The target is a RidA family protein from Flavobacterium.

Target sequence: MDLKAQTIATFQNLERQLQNCNATFKDVVKMNTYIVNFNPEMDLPIFRKVRKHFLGNENYPASTLVGIQSLGRKEWLIEIEAIAVVQ

Starting nanobody (VHH), numbered sequentially along the chain: DVQLVESGGGLVQAGGSLRVSCAASGRTDRLLEMGWFRQAPGKEREFVAAINLLLESTYYADSVKGRFTISRDSAKNTVYLQMNSLKPEDTAVYYCAASTLYLAGRVDLAELYQYWGQGTQVTVSS

Predicted starting complex, target first:
Amino acid sequence: MDLKAQTIATFQNLERQLQNCNATFKDVVKMNTYIVNFNPEMDLPIFRKVRKHFLGNENYPASTLVGIQSLGRKEWLIEIEAIAVVQ
Amino acid sequence: DVQLVESGGGLVQAGGSLRVSCAASGRTDRLLEMGWFRQAPGKEREFVAAINLLLESTYYADSVKGRFTISRDSAKNTVYLQMNSLKPEDTAVYYCAASTLYLAGRVDLAELYQYWGQGTQVTVSS
Repeated sequence: MDLKAQTIATFQNLERQLQNCNATFKDVVKMNTYIVNFNPEMDLPIFRKVRKHFLGNENYPASTLVGIQSLGRKEWLIEIEAIAVVQ
Repeated sequence: DVQLVESGGGLVQAGGSLRVSCAASGRTDRLLEMGWFRQAPGKEREFVAAINLLLESTYYADSVKGRFTISRDSAKNTVYLQMNSLKPEDTAVYYCAASTLYLAGRVDLAELYQYWGQGTQVTVSS
């Protein structure tokens, strides 16, 4: 599975986790993104396109995106974690 | 809140071609998967083809591979099914379906699609 497909799957899984807590992406206040061997020219457009699909065009959470050497499994290219605040 | 409208069905001779279209309207911004299913009289509905709207990956039932092509026009929220080398067994009502879920290749599972059109008749005469 390439980076674009993993990014879509990761956002969908995060959305499911938020829904289990009665939250949506609008409740997220911090998001950390980790991309293996990050190439900004190649990877950032991919990430932004998928993020726009799930989060829309505005009011993004405080965000950190960094390149890393590896994740917990060889096949993983991206990991996203988020903190949401609900009423 | 999503409406799907199929068009382009009709009568065609065996060996001929036909293009059906599915226009999505309403809250389409979250759609990820769109596809075609068909149902012949007295038979169960079967998967035909699907496209992921972000990945643009395509999937086909074995019975239509090489003859049918699914594509999209992102500017118009429209998905097309080009059907070539048509056979009488392709005669069916063709339904457009859509999902907000990433199906990860499980695109042939009708229960995973949230929205359905009313269908368009395709009849292939011998």

All structures and binding effects described here are computed predictions, not measurements.

## Round 1: T100K

Thr100, in the binder's CDR3, only grazes the target's Gln12. The calculation is indifferent to lysine here, and the starting design remains the parent, the best design so far. Lys100 also just brushes Gln12, suggesting that this position contributes little.

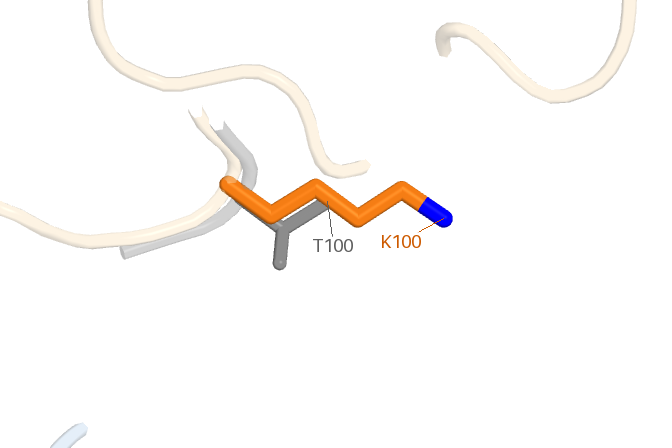
T100K, with the old side chain gray and the new one orange; target residues, blue in these close-ups, are too distant to appear. Dashes in these pictures mark polar contacts in a single prediction; the description keeps to bonds found in a majority of the models.

## Round 2: R30T

Arg30 in CDR1 forms a salt bridge with the target's Glu15, packs against its Phe54 and makes a backbone hydrogen bond with its His53. Threonine is disfavored by the calculation, so arginine stays. The variant has no reliable binding mode, probably because a short, neutral side chain cannot replace the ion pair.

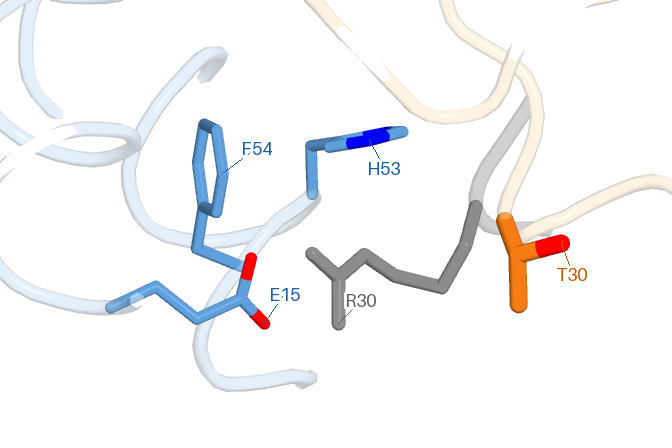
R30T with target residues Glu15, His53 and Phe54.

## Round 3: L55Y

Leu55 in CDR2 rests on Lys4, Ala5 and Ile8 of a target helix. The calculation strongly disfavors tyrosine, and the parent stands. No dependable complex emerges; the large, rigid ring may be hard to fit where leucine lies snugly.

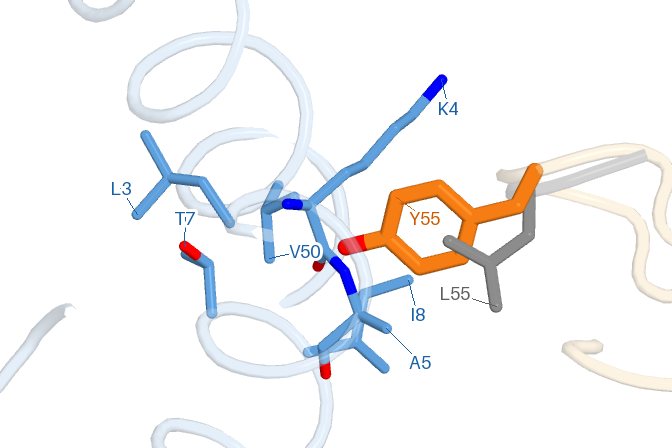
L55Y, overlaid on the parent's pose, with target residues including Lys4, Ala5 and Ile8.

## Round 4: L55E

Glutamate now replaces the same leucine against the target's Lys4, Ala5 and Ile8. This substitution is heavily disfavored and is dropped. The predicted arrangement is uncertain. Although glutamate could in principle pair with Lys4, placing a charge against Ala5 and Ile8 likely costs more than it returns.

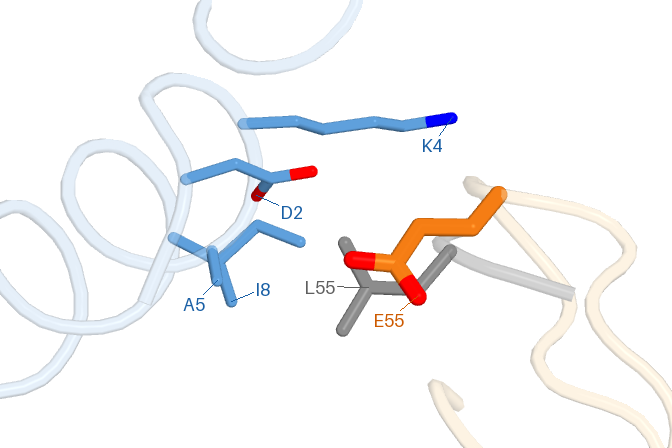
L55E with target residues Asp2, Lys4, Ala5 and Ile8.

## Round 5: Y102E

Tyr102 in CDR3 covers the target's Ile8 and Ala9 and makes a backbone hydrogen bond with Gln12. With glutamate, the design is strongly disfavored, leaving the parent unchanged. Its placement on the target becomes doubtful, plausibly because a carboxylate is a poor substitute for an aromatic ring on a nonpolar patch.

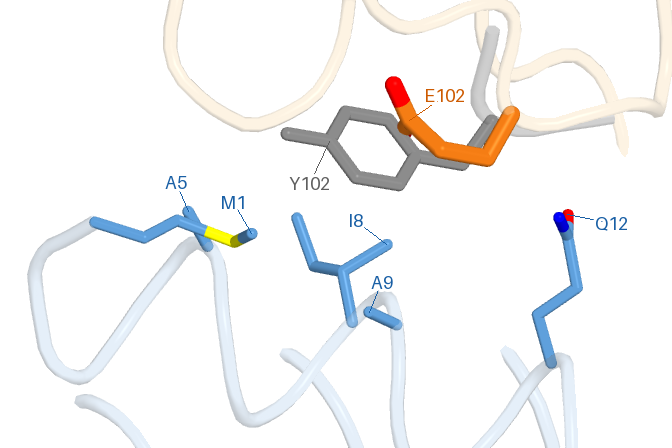
Y102E, overlaid on the parent's pose, with target residues including Ile8, Ala9 and Gln12.

## Round 6: L32T

Leu32 in CDR1 leans against the target's His53. The calculation weighs heavily against threonine, and leucine is retained. The new contacts cannot be read with confidence, but threonine is shorter and more polar and may fail to fill the space beside the histidine ring.

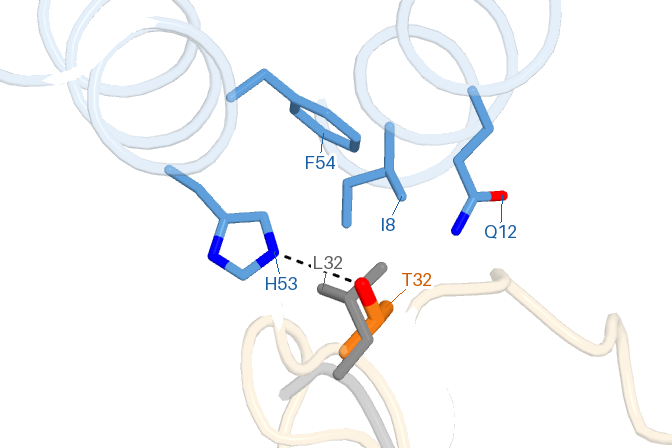
L32T with target residues Ile8, Gln12, His53 and Phe54.

## Round 7: R30V

Valine takes the place of Arg30, the partner of the target's Glu15, His53 and Phe54. It is sharply disfavored and is discarded. The model yields no trustworthy complex, suggesting that a small hydrophobic group cannot stand in for arginine's reach and charge.

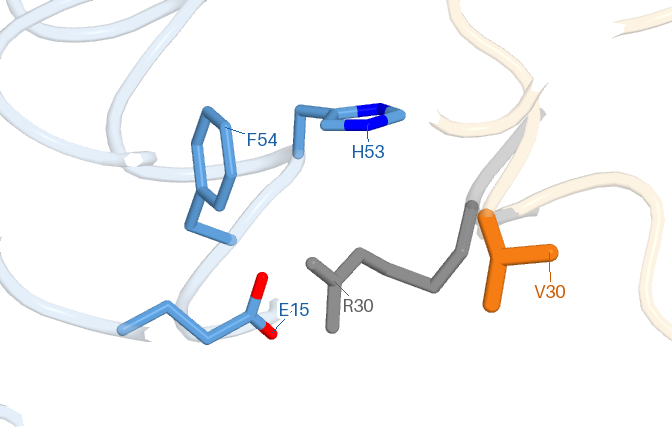
R30V with target residues Glu15, His53 and Phe54.

## Round 8: L54F

The binder's Leu54, in CDR2, sits against the target's Ile8 and His53 and makes a backbone hydrogen bond with Lys4. Phenylalanine is strongly disfavored by the calculation, so the parent is kept. The binding mode is unresolved. Since both side chains are nonpolar, shape is the likely problem: a broad ring may not fit between the target's helices.

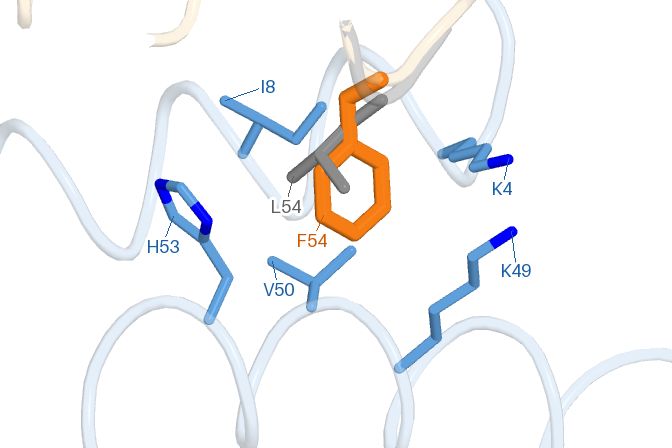
L54F with target residues Lys4, Ile8, Lys49, Val50 and His53.

## Round 9: R30Q

Glutamine offers a fairly long, polar side chain in place of Arg30 and its salt bridge to the target's Glu15. The calculation disfavors it by a wide margin, and Arg30 remains. With no convincing complex to inspect, the inference is that hydrogen-bonding ability alone does not replace the ion pair.

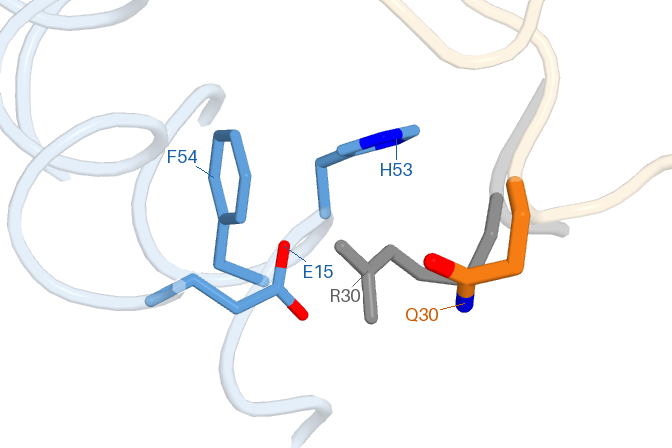
R30Q with target residues Glu15, His53 and Phe54.

## Round 10: L32M

Leu32, which touches the target's His53, is exchanged for methionine. The substitution is favored by the calculation, and this design becomes the parent. Met32 keeps the His53 contact and also reaches the target's Ile8 and Phe54. Its longer, flexible side chain appears to fill a hydrophobic space that leucine only partly occupies, consistent with the result for the shorter threonine.

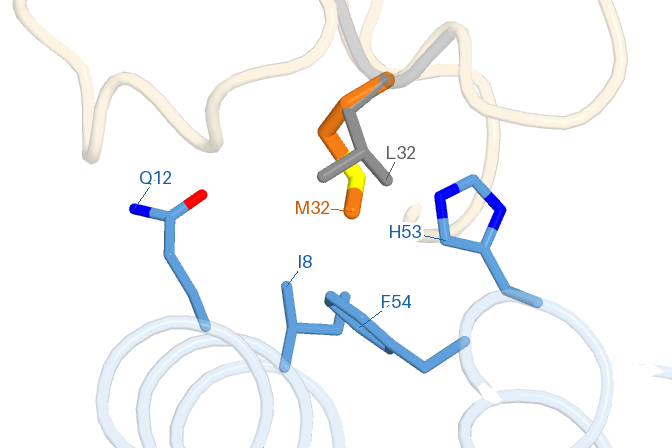
L32M with target residues Ile8, Gln12, His53 and Phe54.

## Round 11: Y102R

Arginine replaces Tyr102 over the target's Ile8 and Ala9, beside Gln12. It is heavily disfavored, and the Met32 parent stands. The model cannot place this variant reliably. With both charges now tried, the loss of the ring's nonpolar face seems more important than the sign of the charge.

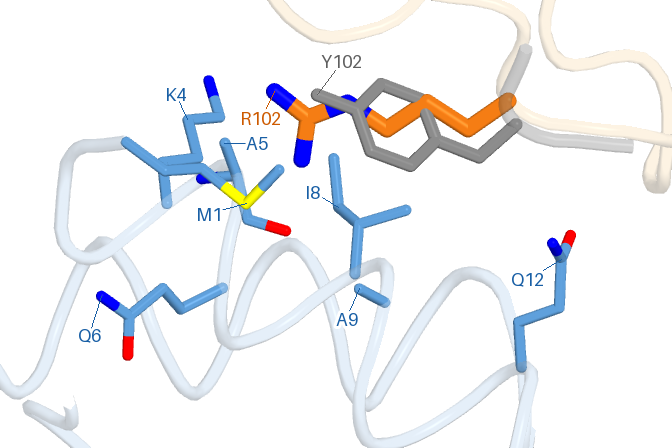
Y102R, overlaid on the parent's pose, with target residues including Ile8, Ala9 and Gln12.

## Round 12: D29L

Asp29 in CDR1 makes a backbone hydrogen bond with the target's His53. The calculation strongly disfavors leucine, which is not carried forward. No well-defined complex results, and the parent's contacts do not explain why. This position may simply prefer a polar side chain.

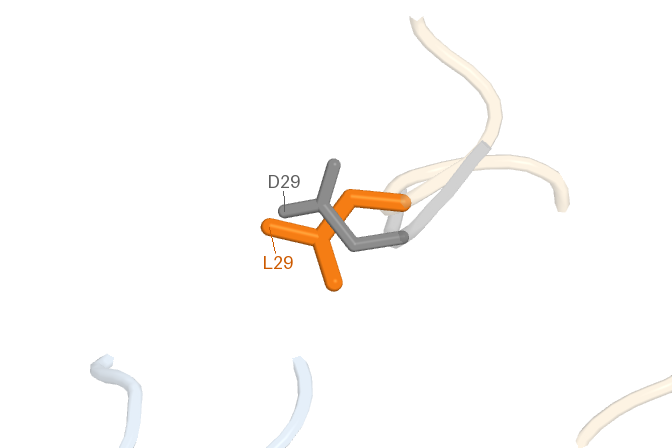
D29L, with no target residue near enough to be drawn.

## Round 13: L55E

Glutamate is tried again at Leu55, against the target's Lys4, Ala5 and Ile8, now with Met32 present. Once more it is strongly disfavored, and the parent is unchanged. The arrangement is again uncertain, so the added packing in CDR1 apparently cannot offset a charge on this patch.

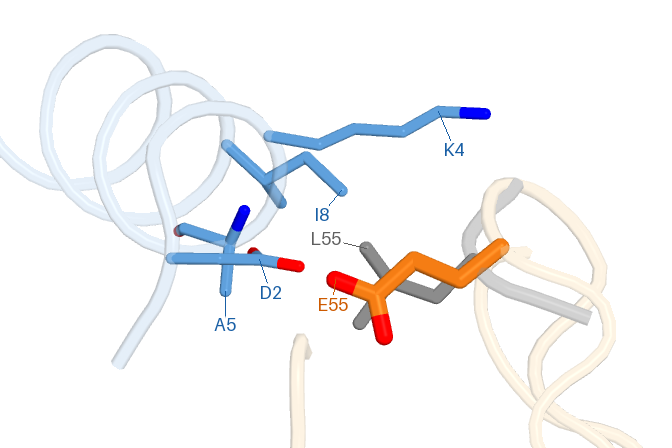
L55E, overlaid on the parent's pose, with target residues Asp2, Lys4, Ala5 and Ile8.

## Round 14: R30S

Serine replaces Arg30, which in this parent packs against the target's His53 as well as Phe54 and retains its salt bridge and backbone hydrogen bond. The variant is sharply disfavored and is set aside. It too lacks a credible binding mode. Threonine, valine, glutamine and serine all sacrifice both length and positive charge, so either or both may matter.

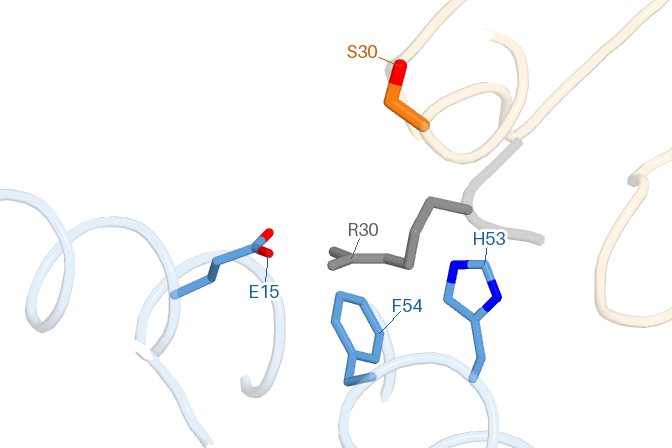
R30S with target residues Glu15, His53 and Phe54.

## Round 15: D29R

Asp29, linked to the target's His53 by a backbone hydrogen bond, becomes arginine. The calculation favors this substitution, which joins Met32 in a new parent. Arg29 donates hydrogen bonds to the backbone of the target's Lys52 and His53, near the end of a helix. Carbonyl oxygens are often exposed at such ends and suit a long, positively charged donor. That would explain an advantage over both aspartate and leucine.

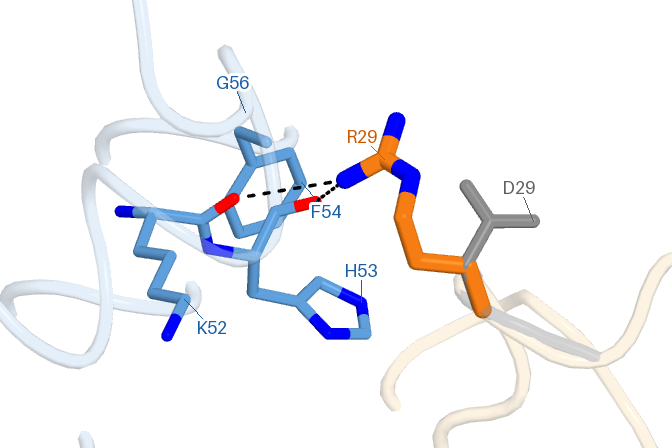
D29R with target residues Lys52, His53, Phe54 and Gly56.

## Round 16: L54M

Methionine replaces the binder's Leu54, which now contacts the target's Ile8, Val50 and His53 and keeps its backbone hydrogen bond with Lys4. The result is favored, and the design with Arg29, Met32 and Met54 becomes the parent. Met54 preserves those interactions and adds packing against Lys4. A slender, flexible chain can probably follow a groove that the rigid phenylalanine cannot.

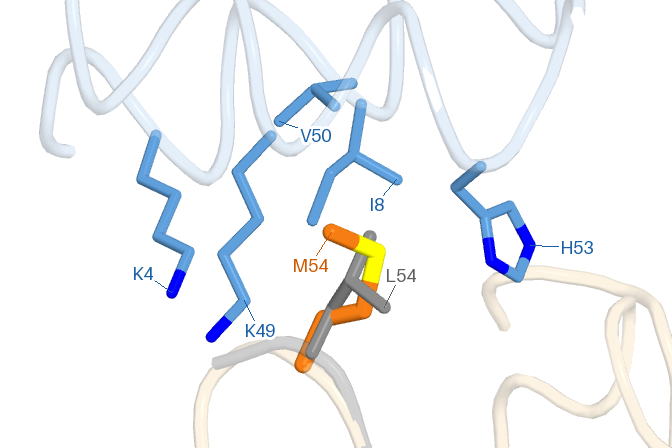
L54M with target residues Lys4, Ile8, Lys49, Val50 and His53.

## Round 17: Y102Q

Glutamine is substituted for Tyr102, which still covers the target's Ile8 and Ala9 and has its backbone hydrogen bond with Gln12. The calculation comes down firmly against it, and tyrosine stays. No reliable complex is predicted. Because glutamine is neutral, charge alone cannot account for the results here; the missing ring is the likelier common cause.

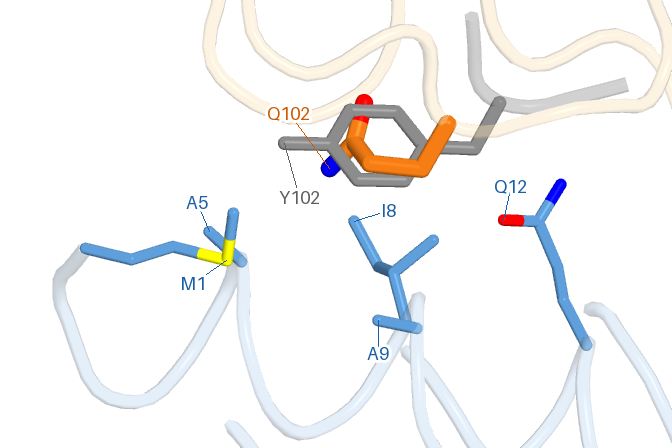
Y102Q, overlaid on the parent's pose, with target residues including Ile8, Ala9 and Gln12.

## Round 18: L109R

Leu109 in CDR3 has no persistent contact with the target. Arginine is neither favored nor disfavored, so the parent is retained. Arg109 likewise stays clear of the target, which probably explains the indifference. Met32 loses its contact with the target's Phe54, without evident effect on the outcome.

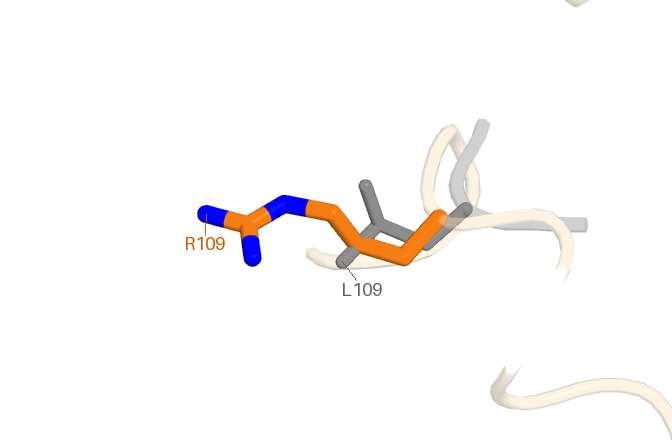
L109R, with no target residue near enough to be drawn.

## What the target wants

The best design carries D29R, L32M and L54M. It is strongly favored over the start, and its interface is predicted with confidence.

Final sequence: DVQLVESGGGLVQAGGSLRVSCAASGRTRRLMEMGWFRQAPGKEREFVAAINLMLESTYYADSVKGRFTISRDSAKNTVYLQMNSLKPEDTAVYYCAASTLYLAGRVDLAELYQYWGQGTQVTVSS

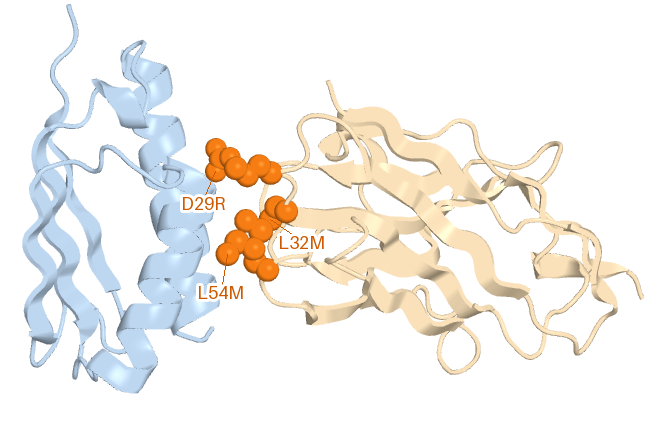
The whole final complex, with the target pale blue, the binder pale orange and the substituted side chains as orange spheres.

The predictions favor a nonpolar core around the target's Ile8, contacted by all three CDRs. Flexible methionines suit binder positions 32 and 54, where they also reach the target's His53. Leucine at 55 and tyrosine at 102 cover the helix carrying Ile8. Beside this core, the predictions favor arginine at 30, paired with the target's Glu15, and at 29, bonded to the backbone of its Lys52 and His53.

The calculations argue against aromatic rings at 54 or 55, glutamate at 55, threonine at 32, leucine at 29, shorter neutral residues at 30, and polar or charged replacements for the ring at 102. Positions 100 and 109 each tolerate the positively charged residue tried, with no predicted gain.